Scientist: The surface my binder covers is an exposed strand edge, with a neighbouring helix and loops, on a thioesterase domain-containing protein from Marispirochaeta.

The target sequence is: MEHRCTLSVRSYELDNYGHVNNAVYLNYLEYARHQFLNDTGFPYENLRREGFGLYVARVDIRYIKPAFLEDQLVIVSELTGMGRVKGSVRQMILRGDELIAEARVDFATVNGSGRPASMPEEARKAWTAAEALKSSER

My starting minibinder, 80 residues long, is: GIEKEATAEERNENGEKVRARIRRFRDEDGRPLTARLVATAEGEMNQTFPAEGDGEEHARNLVSRFNAPPLLAFFLEFLQ

Structure prediction before any mutation:
């Protein structure tokens, strides 16, 4: 199942050309991933309380079109891979039907020392349940 | 495939040397694209954008605004 969240572009997110700064696109993607976790029943705060974090090891982003002040953006996130330590998310930023950017984000669960570690079983179960819903479309 | 590739040394906002690989190529529709790949021991960032006039301007803006990848820097702060 695709996760969707929305936001409006704000003035301080623009560069000197009136376009959303390319780095801010990454902030939008991170916000959407955080909202996705909040909606799975195992939010990021629970992961953090257990001494784990999510480390983004790779971002592959394609900037397709600029975004502008007060654009209404929908960020679509889809879990595309989930192991015990690593996972992948496909994300898209949309303005209406128009694709603004697309990305793949590879992440790993890390412990308090910053080393890769297996995620808590509760998190894996919650996120795997979301992935199972998505896998019915394969 | 990759039509042209170049390597540049840059410094991020922390003064650290990073190596960027700049590639120009065409997508399946023939549209020219530029990709900037930065890879470090901490992670990889690949950014692809249009290679026409707007794409060249975006590439220059990325260098000036992305000396320390915001995502990686932000994430590293939370790992401590």
């Amino acid at each position: 199942m695709e996760h969707r969240c929305t936001l409006s572009v704000r003035s301080y997110e623009l560069d000197n050309y009136g376009h959303v700064n390319n780095a801010v696109y990454l902030n939008y993607l991170e916000y959407a991933r955080h909202q996705f976790l909040n909606d799975t029943g195992f939010p990021y705060e629970n992961l953090r309380r257990e001494g784990f974090g999510l480390y983004v090891a790779r971002v592959d982003i394609r900037y397709i079109k600029p975004a502008f002040l007060e654009d209404q953006l929908v960020i679509v996130s889809e879990l595309t891979g989930m192991g015990r330590v690593k996972g992948s998310v496909r994300q898209m930023i949309l303005r209406g039907d128009e694709l603004i950017a697309e990305a793949r984000v590879d992440f790993a669960t890390v412990n308090g020392s910053g080393r890769p570690a297996s995620m808590p079983e509760e998190a894996r179960k919650a996120w795997t349940a979301a992935e199972a819903l998505k896998s019915s479309e394969r | 495939g990759i039509e042209k590739e170049a390597t540049a040394e840059e410094r991020n906002e922390n003064g650290e040397k990073v190596r960027a690989r700049i590639r120009r190529f065409r997508d399946e529709d023939g549209r020219p694209l530029t990709a900037r790949l930065v890879a470090t021991a901490e992670g990889e960032m690949n950014q692809t954008f249009p290679a026409e006039g707007d794409g060249e301007e975006h590439a220059r803006n990325l260098v000036s605004r992305f000396n320390a990848p915001p995502l990686l820097a932000f994430f590293l702060e939370f790992l401590q």

How do they fit together?

Colleague: All structures and changes in binding here are computed, not measured. The binder's fourth strand pairs with the target's edge, with binder Glu44, Asn46 and Thr48 making backbone hydrogen bonds to target Ala57, Val59, Ile61 and Tyr63. Two binder helices rest alongside. Each mutant is compared with the baseline, the best design so far.

Scientist: Binder Gln47 lies against target Ile61 and Tyr63, hydrogen-bonding to the latter, and binder Phe75, in the second helix, touches target Tyr55. Would ordering Q47E with F75L give me a better binder?

Colleague: No, a worse one is predicted, with no reliable placement on the target. A charge beside hydrophobic side chains may be costly, as may losing the aromatic ring.

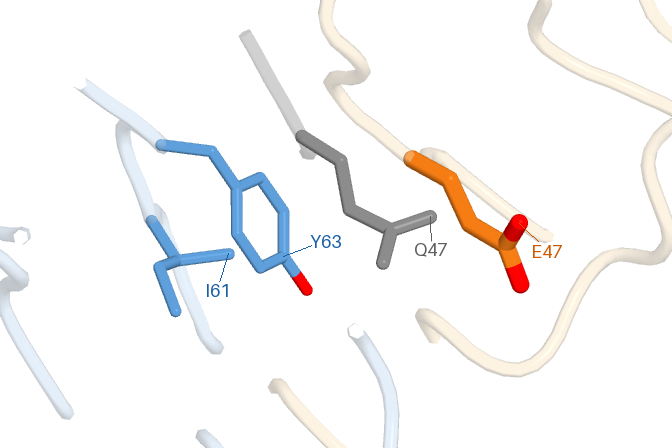
Q47E overlaid on the baseline pose near target Ile61 and Tyr63, with the old side chain gray, the new one orange and target residues blue. The close-ups each come from a single predicted structure, whose polar contacts are dashed; the text counts only contacts that most of the models share.

Scientist: Consider Q47R, T48Q, F66Y and L79I. Besides Gln47's contacts, binder Thr48 touches target Arg62, and binder Phe66, in the first helix, meets target Ala23 and Leu26. Binder Leu79 has no consistent partner. Is the set deleterious?

Colleague: Yes, it is predicted to be. No dependable complex emerges, so I can only suggest that longer or more polar side chains fit poorly here.

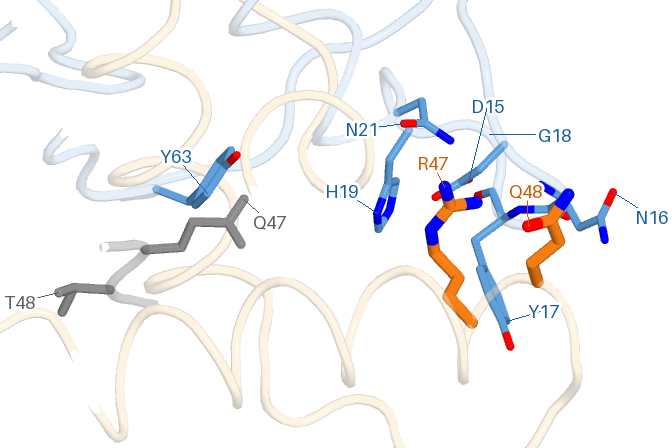
T48Q and Q47R on the baseline pose, with target residues including Asp15, Tyr17 and Tyr63.

Scientist: Binder Glu42, in a loop, hydrogen-bonds through its backbone to target Tyr55. Can I order E42K with T48D, in the paired strand, without worrying about losing binding?

Colleague: No, predicted binding drops, and the pose is uncertain. Threonine suits strands much better than aspartate, so the pairing may suffer despite the positive target Arg62 nearby. The lysine could also contribute.

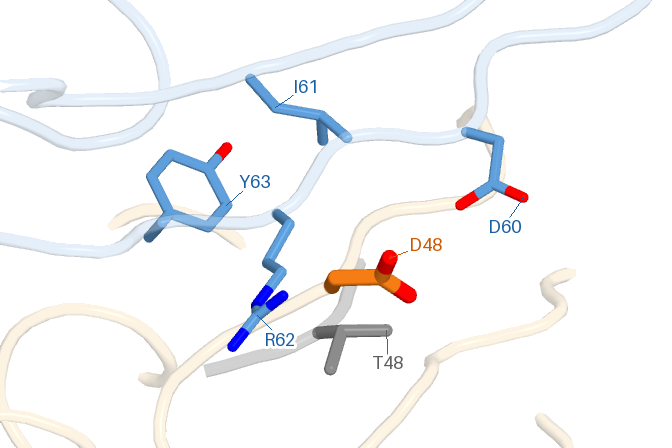
T48D on the baseline pose, beside target Asp60 through Tyr63.

Scientist: Binder Glu44 forms a salt bridge with target Arg58, and binder Asn46 touches and hydrogen-bonds to target Asp60. Should E44G and N46A go into the affinity-maturation round?

Colleague: No; they seem to undermine modelled binding, leaving no trustworthy pose. Neither replacement can make those polar side-chain interactions, and flexible glycine probably loosens the strand.

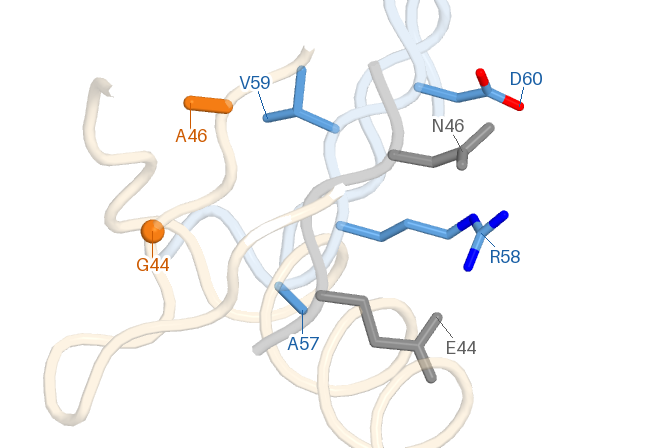
N46A and E44G on the baseline pose, beside target Ala57 through Asp60.

Scientist: Binder Gln47 and Phe49 both lean on target Tyr63. Would Q47N with F49Y give me a better binder?

Colleague: No, an equivalent one is expected, so the starting design remains the baseline. Both new residues touch target Tyr63, and Asn47 keeps the hydrogen bond but loses target Ile61. The binder shifts, bringing its Glu44 against target Arg58, which perhaps compensates.

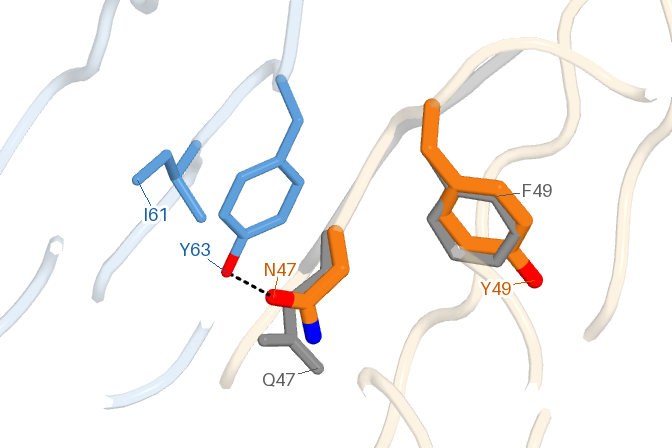
Q47N and F49Y with target Ile61 and Tyr63.

Scientist: In the binder's first helix, His58 only grazes target Asn22, and Asn61 makes no lasting contact. Is H58F with N61S deleterious?

Colleague: No; the pair is predicted to be advantageous and becomes the baseline. The pose adjusts, with binder Phe58 resting against target Asn22 and Tyr63 and binder Ser61 hydrogen-bonding to that asparagine. Together they plausibly anchor the helix, though I can't divide the credit.

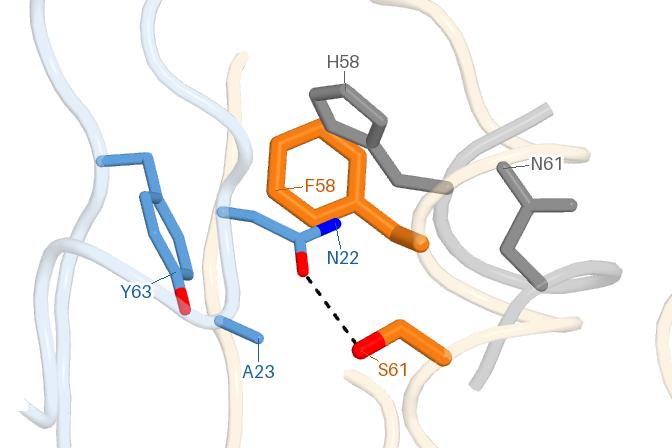
H58F and N61S near target Asn22, Ala23 and Tyr63, with the old binder overlaid on the new pose.

Scientist: On the binder's pairing strand, Met45 touches target Leu26 and Val59, while Gln47 still meets target Ile61 and Tyr63. Can I safely order M45I with Q47M?

Colleague: No, computed binding falls sharply, with no convincing arrangement. Shorter isoleucine might lose the reach to target Leu26, but there are no contacts to confirm that.

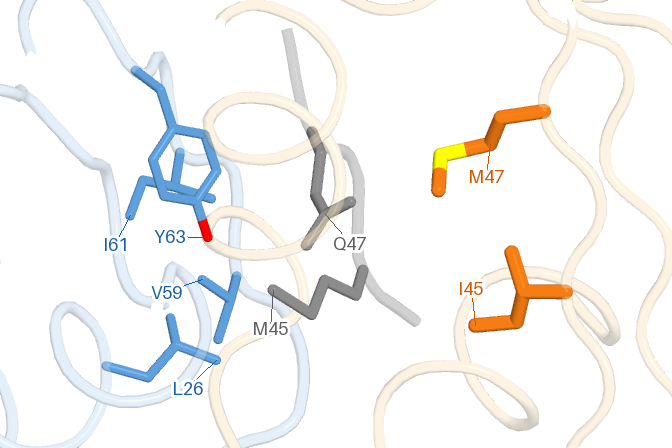
Q47M and M45I on the baseline pose, with target Leu26, Val59, Ile61 and Tyr63.

Scientist: Suppose I combine M45I and Q47M with G43Q and E44A. Binder Gly43, in the loop, brushes target Tyr55 and Ala57, and binder Glu44 has its salt bridge to target Arg58. Should these go into affinity maturation?

Colleague: Yes; they seem to boost predicted binding, and all four enter the baseline. Binder Gln43 hydrogen-bonds to the backbone of target Val56, and binder Ala44 keeps the strand pairing without the salt bridge. Binder Ile45 touches target Val59, while binder Met47 covers target Ile61 and Tyr63. Since the latter two mutations fare badly by themselves, G43Q, E44A or both make the difference, perhaps by securing the strand's beginning.

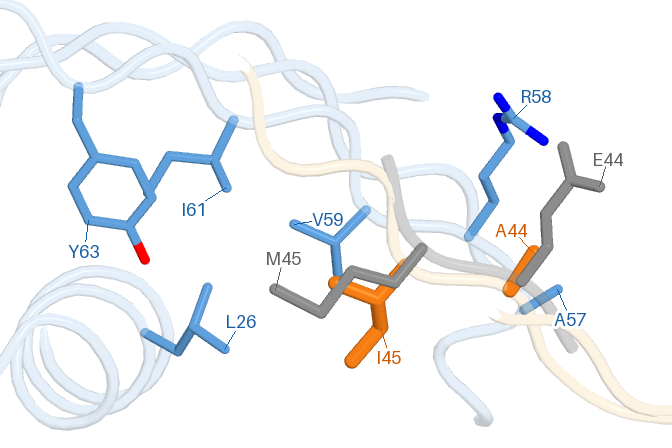
E44A and M45I with target residues including Leu26, Ala57, Arg58 and Val59.

Scientist: Binder Glu42 has its backbone bond to target Tyr55, and binder Phe58 sits against target Asn22 and Tyr63. Would E42N with F58H give me a better binder?

Colleague: No, a far worse one is predicted. Binder Asn42 keeps the backbone bond, but His58 only skims target Asp15 and Asn22. The binder moves, its Gln43 and Phe49 settling against target Tyr55 and Tyr63, respectively. Losing the phenylalanine's packing probably outweighs those gains.

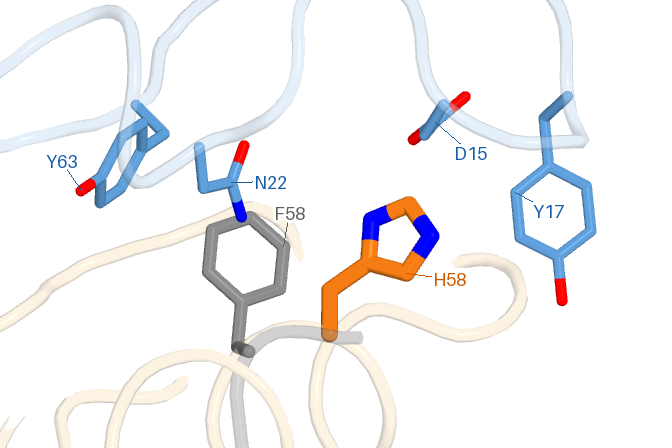
F58H with target Asp15, Tyr17, Asn22 and Tyr63.

Scientist: Binder Leu37, in the third strand, hardly reaches target Arg58, and binder Phe49 now just brushes target Tyr63. Is L37N with F49L deleterious?

Colleague: Yes, severely so in the prediction, and the pose is unresolved. Such faint contacts don't explain it; these residues may support the binder's own fold.

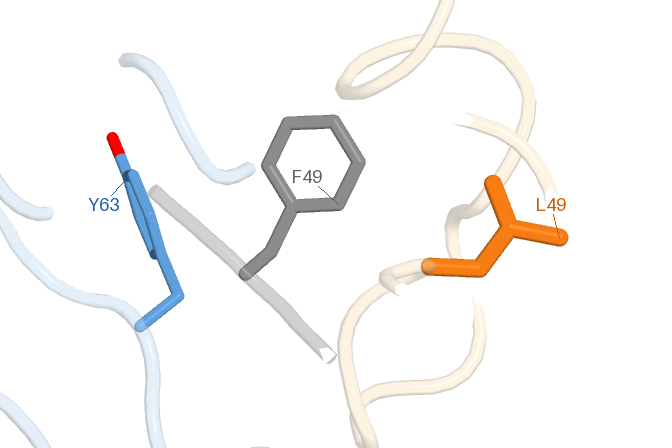
F49L on the baseline pose, beside target Tyr63.

Scientist: Take E42K, A44E, M47W and E57T. Binder Glu42 and Ala44 make backbone bonds, and Met47 covers target Ile61 and Tyr63. Binder Glu57, in the first helix, now sits near the similarly negative target Asp15. Can I order these without losing binding?

Colleague: No, binding is expected to drop. The backbone bonds persist, binder Glu44 regains its salt bridge, binder Trp47 additionally reaches target Leu26, and binder Thr57 grazes target Asp15. Those contacts look favorable, so they don't account for the loss.

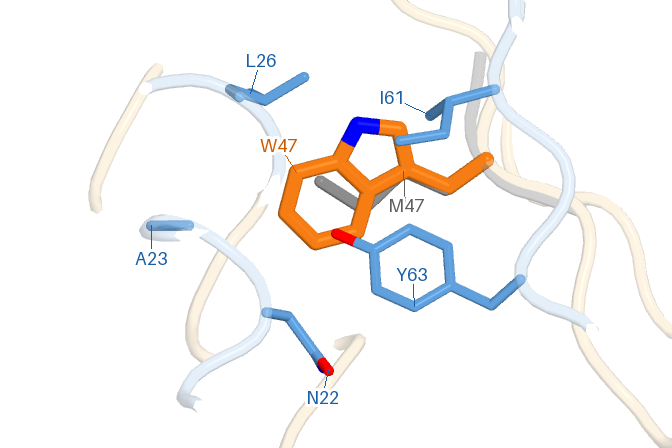
M47W with target Asn22, Ala23, Leu26, Ile61 and Tyr63.

Scientist: Binder Thr48 pairs with the target strand and touches its Arg62, while binder Phe58 meets target Asn22 and Tyr63. Should T48L and F58Y go into affinity maturation?

Colleague: No; they seem to undermine computed binding badly, and no clear pose results. Leucine lacks threonine's strand-favoring branch near the backbone, and tyrosine's hydroxyl may not fit. Either could be responsible.

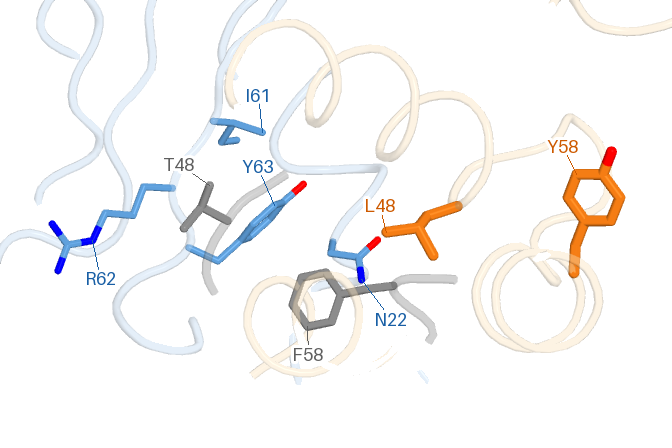
T48L and F58Y on the baseline pose, with target Asn22, Ile61, Arg62 and Tyr63.

Scientist: The binder's backbone bonds to target Tyr55 at Glu42, and to target Ala57 and Val59 at Ala44. Would ordering E42P with A44E improve on what I have?

Colleague: No, expect a much worse binder, without a well-defined pose. Glutamate at binder position 44 allows pairing in other designs, so I suspect the proline, which restricts the loop and has no backbone hydrogen to donate.

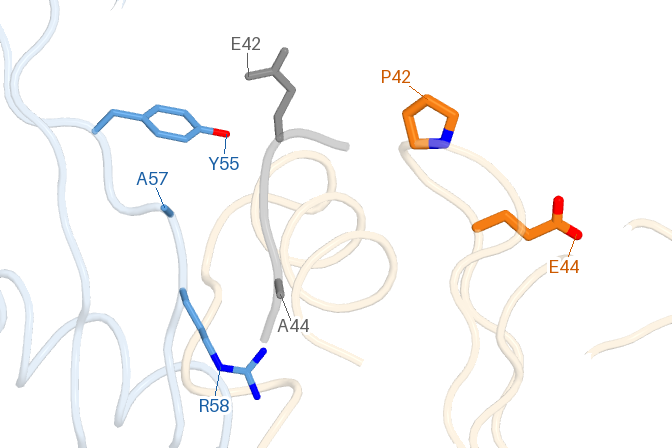
A44E and E42P on the baseline pose, with target Tyr55, Ala57 and Arg58.

Scientist: Binder Gln43 bonds to the backbone of target Val56, and binder Ile45 touches target Val59. Is Q43E with I45L deleterious?

Colleague: Yes, the predicted loss is large, and the placement is unreliable. Glutamate's side chain cannot donate a hydrogen bond as glutamine's can, and leucine favors strands less than isoleucine. Both might weaken this end of the pairing.

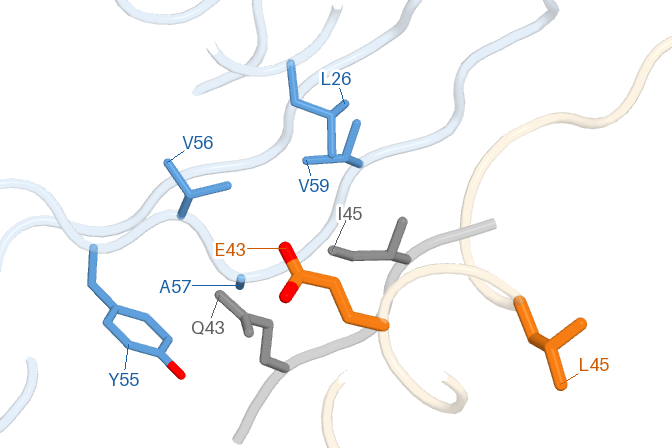
Q43E and I45L on the baseline pose, with target residues including Leu26, Val56 and Val59.

Scientist: Binder Arg36, in the third strand, has no stable target contact, and binder Glu57 remains near target Asp15. Can I order R36M with E57S without worrying?

Colleague: Yes, predicted binding improves greatly, making this the baseline. Binder Ser57 hydrogen-bonds to target Asn22 through both backbone and side chain. Binder Met36 has no steady partner, and Ile45 loses its contact with target Val59. Trading charge repulsion for hydrogen bonds is the likely benefit, although R36M could help indirectly.

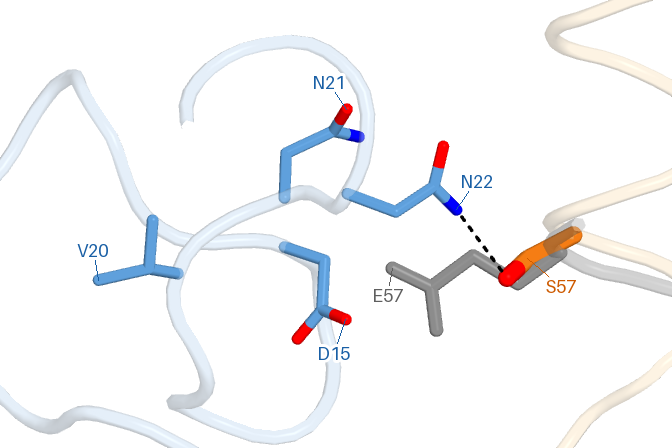
E57S with target Asp15, Val20, Asn21 and Asn22.

Scientist: Binder Glu42 still bonds to target Tyr55, and binder Asn46 pairs with target Val59 and Ile61 while engaging target Asp60. Should E42L and N46S go into affinity maturation?

Colleague: No; modelled binding seems to suffer greatly, with no credible pose. Serine may be too short to engage target Asp60 as asparagine does, and leucine may suit the loop poorly.

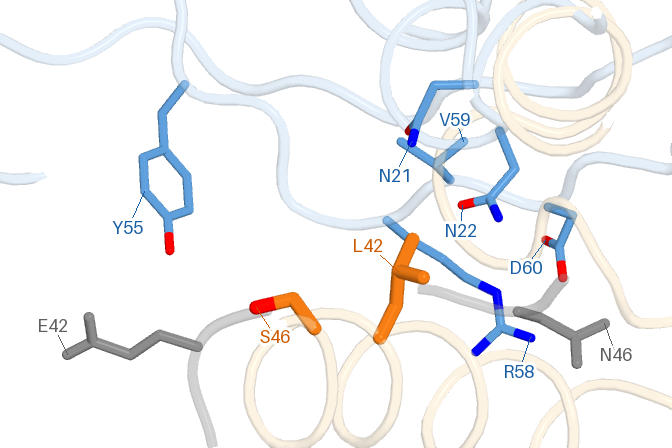
N46S and E42L on the baseline pose, with target residues including Tyr55, Val59 and Asp60.

Scientist: Which design comes out best overall?

Colleague: The one carrying R36M, G43Q, E44A, M45I, Q47M, E57S, H58F and N61S, which is predicted to bind far better than the start, with a confidently modelled interface.

Its sequence is: GIEKEATAEERNENGEKVRARIRRFRDEDGRPLTAMLVATAEQAINMTFPAEGDGESFARSLVSRFNAPPLLAFFLEFLQ

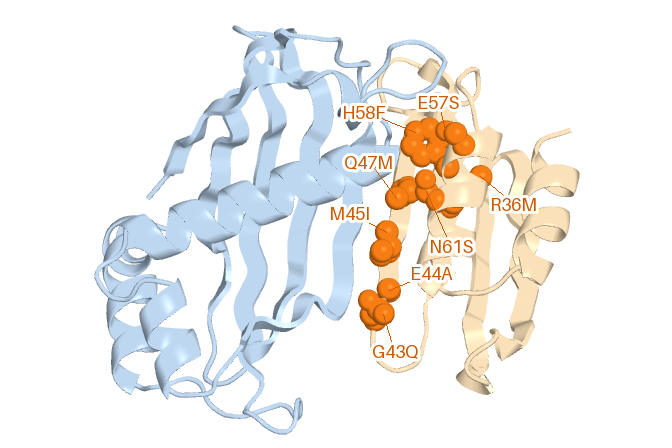
The final complex, with the target pale blue, the binder pale orange and side chains that differ from the start as orange spheres.

Scientist: So what does this target want from a binder?

Colleague: The predictions favor a strand paired to its edge through binder positions 44, 46 and 48. Alanine suffices at 44, with asparagine at 46 engaging target Asp60 and threonine at 48 against target Arg62, which also forms a salt bridge with binder Asp27. Methionine at 47 covers target Ile61 and Tyr63, but it and binder Ile45 are favored only alongside Gln43 and Ala44.

On the binder's first helix, they favor surrounding target Asn22 with small hydrogen-bonding serines at 57 and 61 and a phenylalanine at 58 that also reaches target Tyr63.

The mutations come in groups, so the cautions are inferences: avoid negative charge near target Asp15, charge at binder position 47, proline in the loop at 42, glycine in the pairing strand, and replacing binder Asn46, Thr48 or Phe58.